# A helical minibinder against a folate pathway kinase

The target is 2-amino-4-hydroxy-6-hydroxymethyldihydropteridine diphosphokinase from Lactobacillaceae, an enzyme of folate biosynthesis. The site is a largely helical surface with a hydrophobic patch, bordered by polar side chains, loops and the target's C-terminal tail.

Target sequence: MTTAYLSIGSNLGERQQHLQTAVTLLKAHPAVNQVVVSGLYQTEPVGPVQQDDFLNIAVRLETTLTAPELLDLLHEIEQAGNRERQIHWGPRTIDLDILWFGEAVINTATLQVPHPEMTNRLFVLAPLREVATPERVATVTELIAATTDTKQVMRIGEFEDHANE

The binder has 81 residues and meets this surface with its first and third helices.

Starting binder: SEEARRYRALVDRAFNLLAEFLNLFNAYRRSGGEPEQRRRAKAGFDRLADYLKTDPLDTPEARAEKEKYYRAGQQAVPALN

This is the structural model for those sequences.
């Protein structure tokens, strides 16, 4: 079992529904266990922004998958959302990224772990701190303090799966 | 092995059927409860449930996986009634 951390974001359509679908598909997978989900975070609008706001969550999980196999699962989840819309080109409905995979350092053409952009993204770091184990909390707090990202985020509520409807 | 191949096929099919159901369920919710979208979502769950009940692989791992996929879909079913 390896502890992995994910960032999940959605900026199109019914954003919470897309996050719910992604989490449901993760929890159902036989090699994925002990899923912990953060609250919902939204980037504050600043200036003349023409794009929809993202909703973001972080996920901690235990897995028997390798990092490349976990990446394949995340791509399958992204593709499942895109099949509904049949989008060949244009905005994605959902993005899933691996932030950490145990203590691994991975730098291949298709996968970089730790995620190279996480230190510059408050919308990643804020939810991540909420699901970080005691071993990781200080690191995430330091990353938040050191980041140059000026786009603030707001926790807007609890994540709720389909069972709360 | 043949069992390993059958297990991977089970996972692939269950994943796709669950994803299809969840997409149909989300379309139903976006419609505000339209009867046609409700019927489509129910049919999607039925396809998932029928596949999980009829797939012949009967190892302890396969049974546990079938149960997880069934429960994942079942969570949304009360909202369709």

On binder helix 1, Phe15, Leu18, Ala19 and Leu22 gather around target Leu25, while helix 3 lies against target Ala28 and the loop that follows it. Every structure here is a prediction, and every verdict on binding is computed from those models rather than measured. Each candidate is made from the current lead, initially the starting binder, and compared with it. Mutations are always in the binder.

## Helix 1 and the scaffold beside it

The first candidate carries Asn26Met. The asparagine, on helix 1, rests against target Gln17 and hydrogen-bonds to target Thr21. Predicted affinity is far lower, and the binder can no longer be placed with confidence. The likely reason is that this spot needs a compact polar group, and methionine is longer and cannot replace the amide's hydrogen bond.

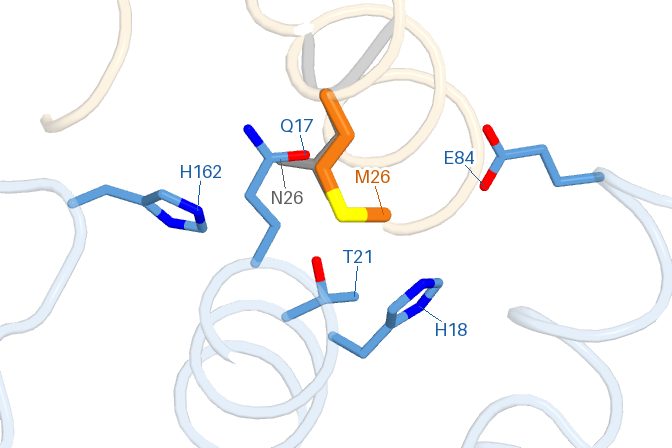
Asn26Met laid onto the lead's pose near target Gln17 and Thr21, with the old side chain gray, the new one orange and target residues blue. Here and below, any dashes link polar atoms that lie close in one sampled model; the text follows the consensus of the predictions, so the two can differ.

Gly44Ala adds a methyl group on helix 2, where the glycine has no consistent contact with the target. The mutation is predicted to be harmless, but brings no gain and is not kept. Alanine makes no lasting contact either, which probably explains the indifference, although binder Lys68 loses its hydrogen bond to the backbone of target Lys27.

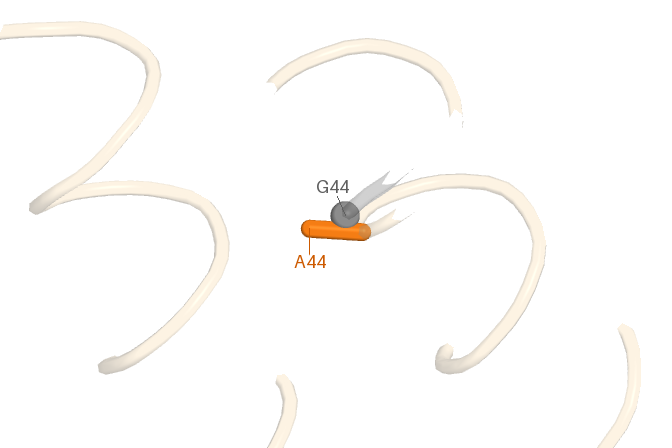
Gly44Ala, with no target residue near enough to be drawn.

Leu22Phe alters a helix 1 leucine that nestles among target Thr21, Thr24 and Leu25. It is predicted to weaken binding greatly. No reliable pose emerges, so I can only infer that the space fits leucine closely and cannot take a larger, rigid ring.

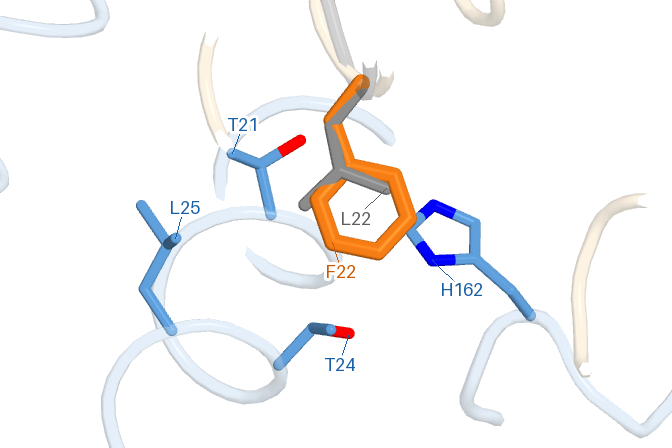
Leu22Phe superimposed on the lead's pose, beside target Thr21, Thr24 and Leu25.

Next door, Asn23Tyr replaces an amide that hydrogen-bonds to the backbone of target Ala80 and leans on target Glu84. This is expected to reduce affinity. The tyrosine touches target Thr21, Ala80, Gly81 and Glu84 and bonds to the backbone of target Ile77, but the original hydrogen bond is gone and binder Asn26 no longer rests on target Gln17. The broader contact apparently does not repay those losses.

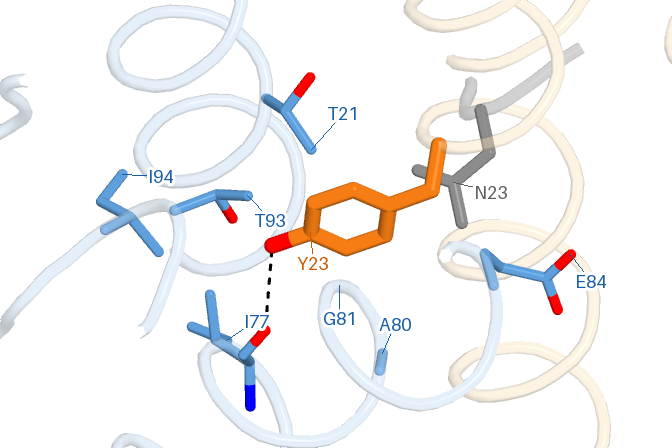
Asn23Tyr among target Thr21, Ile77, Ala80, Gly81 and Glu84.

## The target surface from Thr24 to Val32

Lys68Phe takes us to helix 3, where the lysine lies over target Ala28 and hydrogen-bonds to the backbone of target Lys27, His29 and Val32. The mutation is predicted to be very harmful, and leaves no trustworthy model of the complex. The lysine's ammonium group probably caps exposed carbonyls at the end of the target helix, a job that a phenyl ring cannot do.

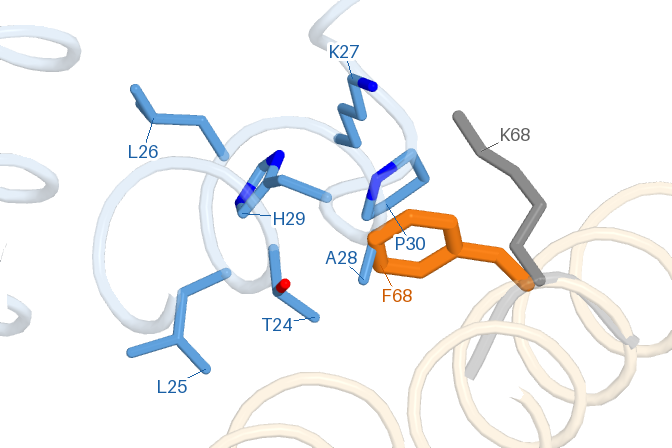
Lys68Phe placed on the lead's pose, near target Lys27, Ala28, His29 and Pro30.

One turn along, Ala72Lys lengthens a residue that only grazes target Thr24 and Ala28. Predicted affinity is much lower, and the binder's placement becomes uncertain. The alanine's light contact may conceal a narrow gap, with too little room for a long, charged side chain.

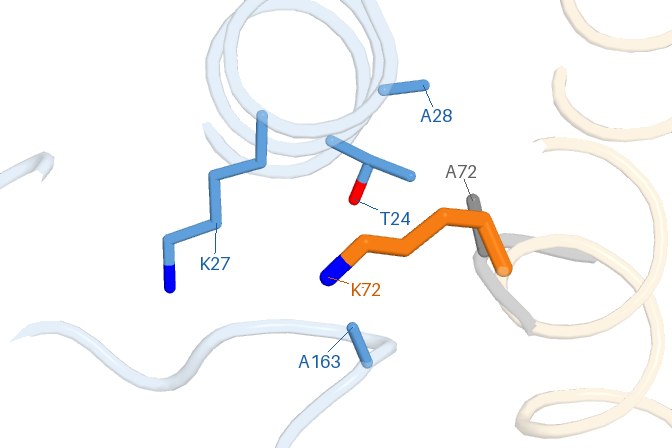
Ala72Lys with target Thr24, Lys27, Ala28 and Ala163.

Ala72Ile puts a branched hydrocarbon in place of the same alanine beside target Thr24 and Ala28. It is expected to reduce affinity sharply. Isoleucine still only brushes those residues, and the binder shifts. Binder Lys68 trades its backbone bond to target Lys27 for one to target Ala28, binder Asn26 gains a bond to target Gln17, and binder Gln75 leaves target Ala163. Since charged and nonpolar replacements both fare badly, size is the likely problem.

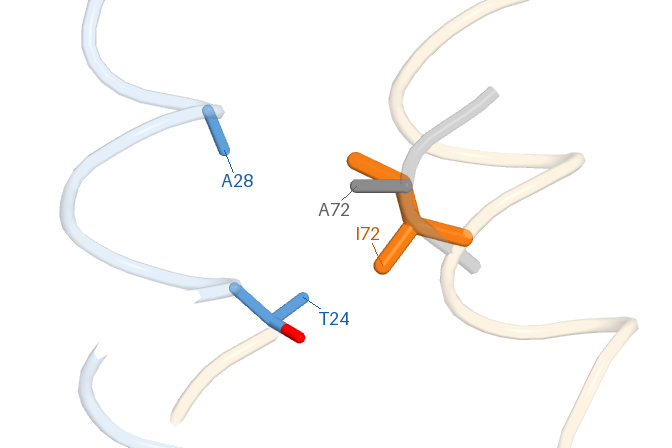
Ala72Ile facing target Thr24 and Ala28.

The next candidate pairs Ala19Leu with Glu65Asp. In the current lead, the alanine sits on target Leu25 and the glutamate on target Pro30. Together they are predicted to weaken binding severely, and no dependable pose remains. Leucine could crowd the hydrophobic patch, and aspartate is shorter than glutamate and less suited to a helix, but their effects cannot be separated.

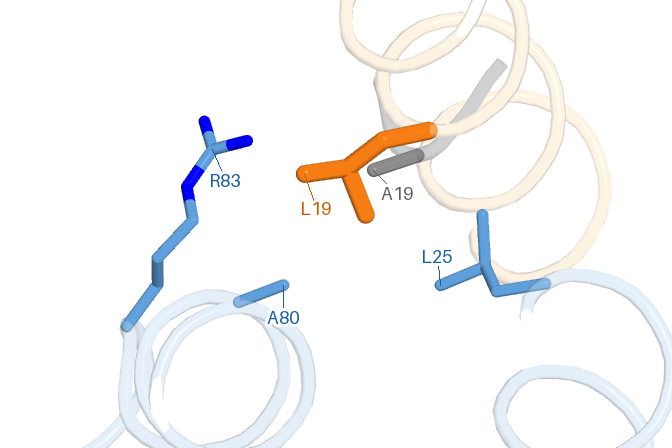
Ala19Leu near target Leu25, Ala80 and Arg83.

## The polar end of helix 1

Arg29Glu reverses the charge of a residue that lies along target Gln17 and hydrogen-bonds to target Gln20. It is predicted to strengthen binding, and this candidate becomes the current lead. The glutamate hydrogen-bonds to target Gln17, as now do binder Arg30 and the backbone of binder Asn26. Either this network or the removal of the arginine could account for the gain.

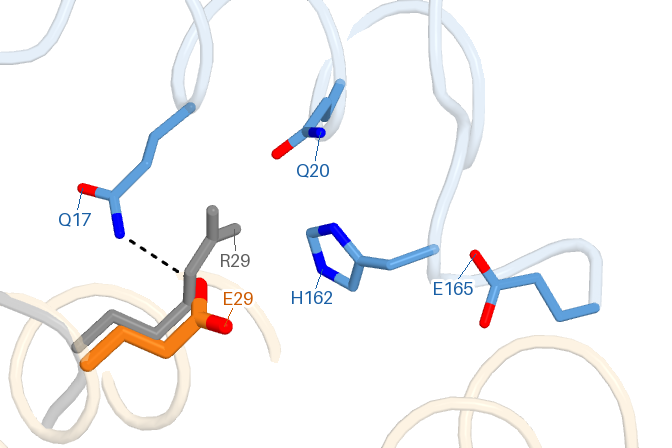
Arg29Glu with target Gln17, Gln20, His162 and Glu165.

Glu29Ile exchanges that glutamate, with its bond to target Gln17, for a nonpolar side chain. Predicted affinity is about the same, so the lead retains Glu29. Isoleucine scarcely reaches target Gln17, and the bonds to it from binder Arg30 and the Asn26 backbone disappear. Elsewhere, binder Tyr7 leaves target Pro30, while helix 3 gains contact with target Ala28, His29 and Pro30. The earlier gain therefore seems to owe more to losing arginine than to any particular bond.

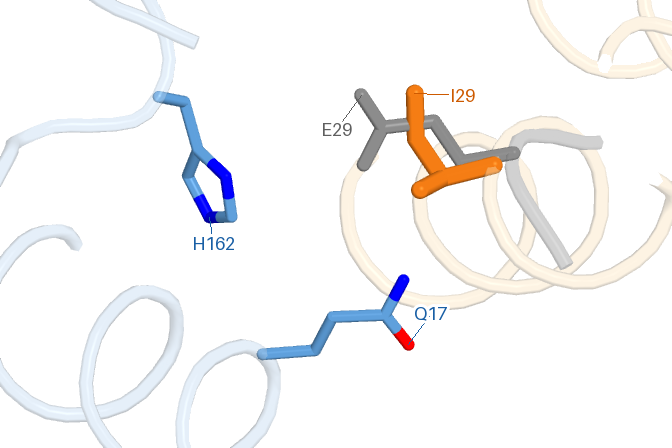
Glu29Ile beside target Gln17 and His162.

Asn23Asp comes together with Ala72Ile. The asparagine bonds to the backbone of target Ala80 and touches target Glu84, while the alanine skims target Thr24 and Ala28. The pair is predicted to be highly harmful, with no convincing docked arrangement. Aspartate cannot donate a hydrogen bond as asparagine does, but Ala72Ile was already very damaging alone, so the aspartate's share is unknown.

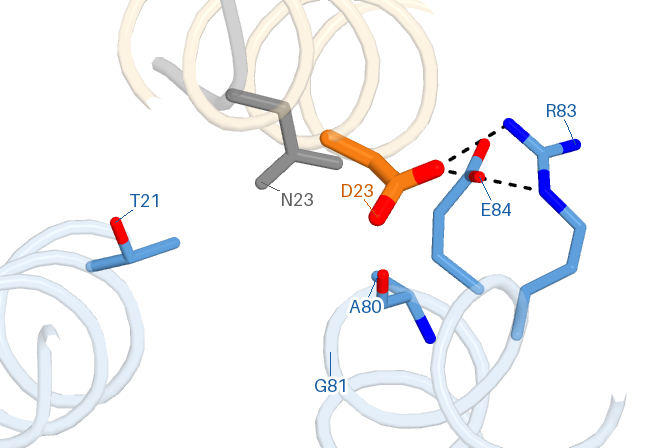
Asn23Asp near target Thr21, Ala80, Arg83 and Glu84.

## Helix 3 and the target's tail

Ala76Tyr places a large ring where alanine makes only glancing contact with target His162. The mutation is expected to enhance affinity, and it joins Glu29 in the current lead. Tyrosine lies against target Thr24 and His162 and hydrogen-bonds to the threonine, while binder Tyr69 gains contact with target Pro30. The ring probably fills open space between the target's helix and tail.

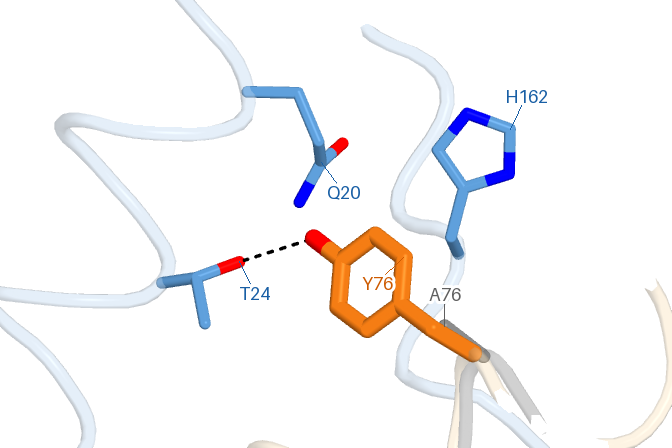
Ala76Tyr with target Gln20, Thr24 and His162.

Tyr76Phe removes the hydroxyl that bonds to target Thr24, preserving the ring that touches it and target His162. This is predicted to be harmless, with no advantage, and tyrosine stays. Phenylalanine contacts target Gln20, Thr24 and His162, which suggests that the ring's packing supplies most of the benefit.

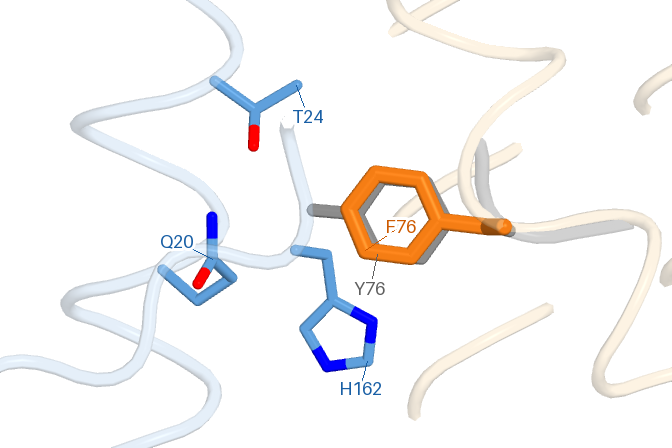
Tyr76Phe beside target Gln20, Thr24 and His162.

## The rim of the interface

Another candidate combines Asp12Lys and Glu65Ala. The aspartate has no persistent target contact, and the glutamate rests on target Pro30. Predicted affinity is higher, and both mutations pass into the current lead. Binder Lys12 just reaches target Glu76, and binder Ala65 keeps the proline contact. Binder Val11 and Lys68 now meet target His29, and binder Ala72 settles on target Ala28. Better charge matching near target Glu76 and a closer approach to the loop are both plausible, but neither mutation can be credited alone.

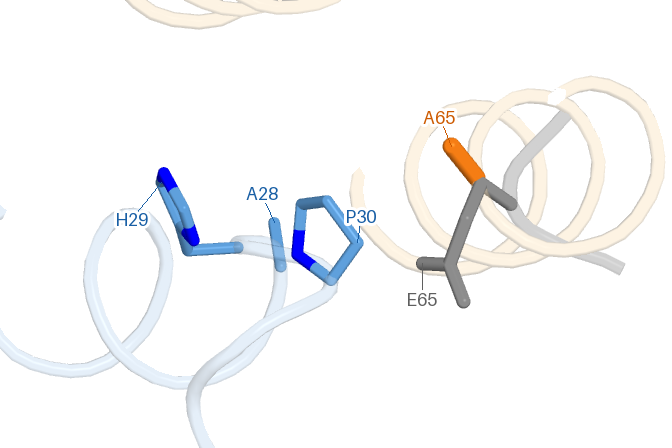
Glu65Ala next to target Ala28, His29 and Pro30.

Ala27Gln enlarges a helix 1 residue that has no regular partner on the target. Predicted binding is essentially unchanged, and the alanine is retained. Glutamine finds no steady partner either, presumably because it lies outside the contact surface. Binder Lys12 forms a salt bridge with target Glu76 in this model, without evident benefit.

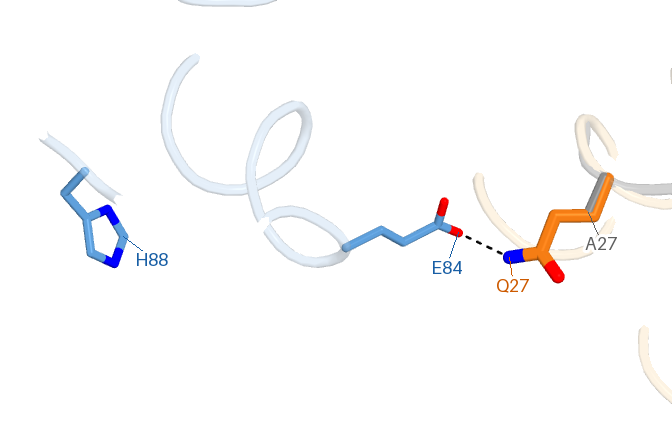
Ala27Gln with target Glu84 and His88.

Gln75Ser shortens a helix 3 residue that, in the current lead, touches target Ala163 and hydrogen-bonds to its backbone. It is expected to leave affinity much as it was, and is not carried forward. Serine only brushes target His162, Ala163 and Asn164, and binder Ala72 eases off target Ala28. Contacts so near the end of the target chain may be too mobile to contribute much.

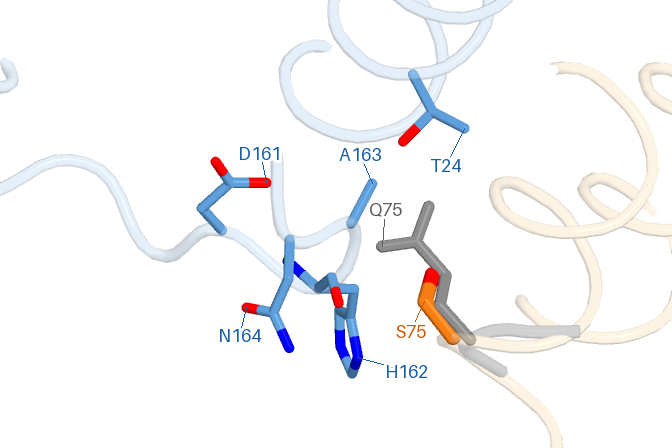
Gln75Ser near target His162, Ala163 and Asn164.

Asn16Asp introduces a negative charge on helix 1, where the asparagine now has only faint contact with target Arg83. The mutation is predicted to be neutral, and the lead keeps asparagine. The aspartate sits close to the like-charged target Glu76, so the contacts do not explain the absence of a penalty, though solvent may screen the repulsion.

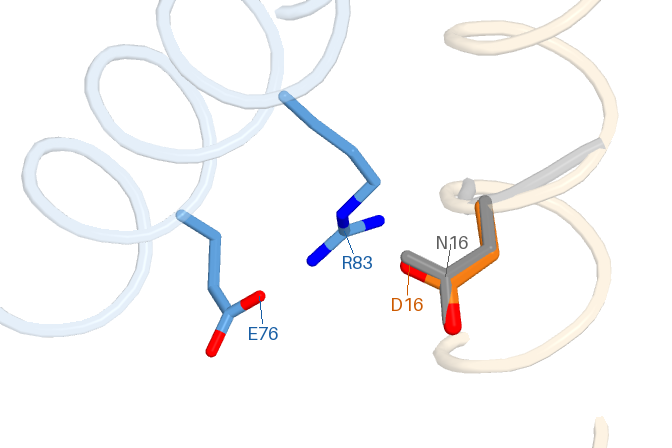
Asn16Asp with target Glu76 and Arg83.

## The interface as a whole

The best design carries Asp12Lys, Arg29Glu, Glu65Ala and Ala76Tyr. Its predicted affinity is far higher than that of the starting binder, and its interface is modelled with confidence.

Final binder: SEEARRYRALVKRAFNLLAEFLNLFNAYERSGGEPEQRRRAKAGFDRLADYLKTDPLDTPEARAAKEKYYRAGQQYVPALN

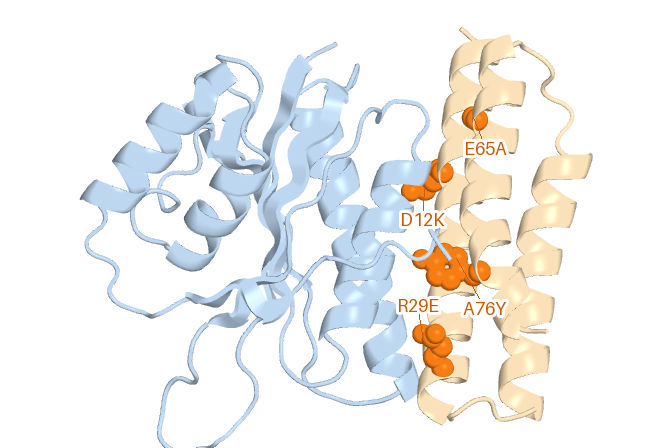
The whole final complex, with the target pale blue, the binder pale orange and side chains that differ from the start as orange spheres.

The predictions favor a closely fitted hydrophobic centre, with binder Phe15, Leu18, Ala19 and Leu22 around target Leu25, although only Leu22 is varied alone. Around it they favor precise hydrogen-bond partners: binder Asn23 for the backbone of target Ala80, binder Asn26 for target Thr21, and binder Lys68 for the backbone of target Lys27, His29 and Val32.

On binder helix 3, the models prefer a small residue at 72 and an aromatic ring at 76, where tyrosine and phenylalanine serve about equally. At binder position 29, glutamate or isoleucine is preferable to arginine, and Lys12 with Ala65 is favored as a pair. Binder positions 16, 27, 44 and 75 tolerate the substitutions tried. The predictions argue against adding bulk at binder positions 22 and 72, combining Leu19 with Asp65, or trading the polar side chains at 23, 26 and 68 for large, mostly hydrophobic ones.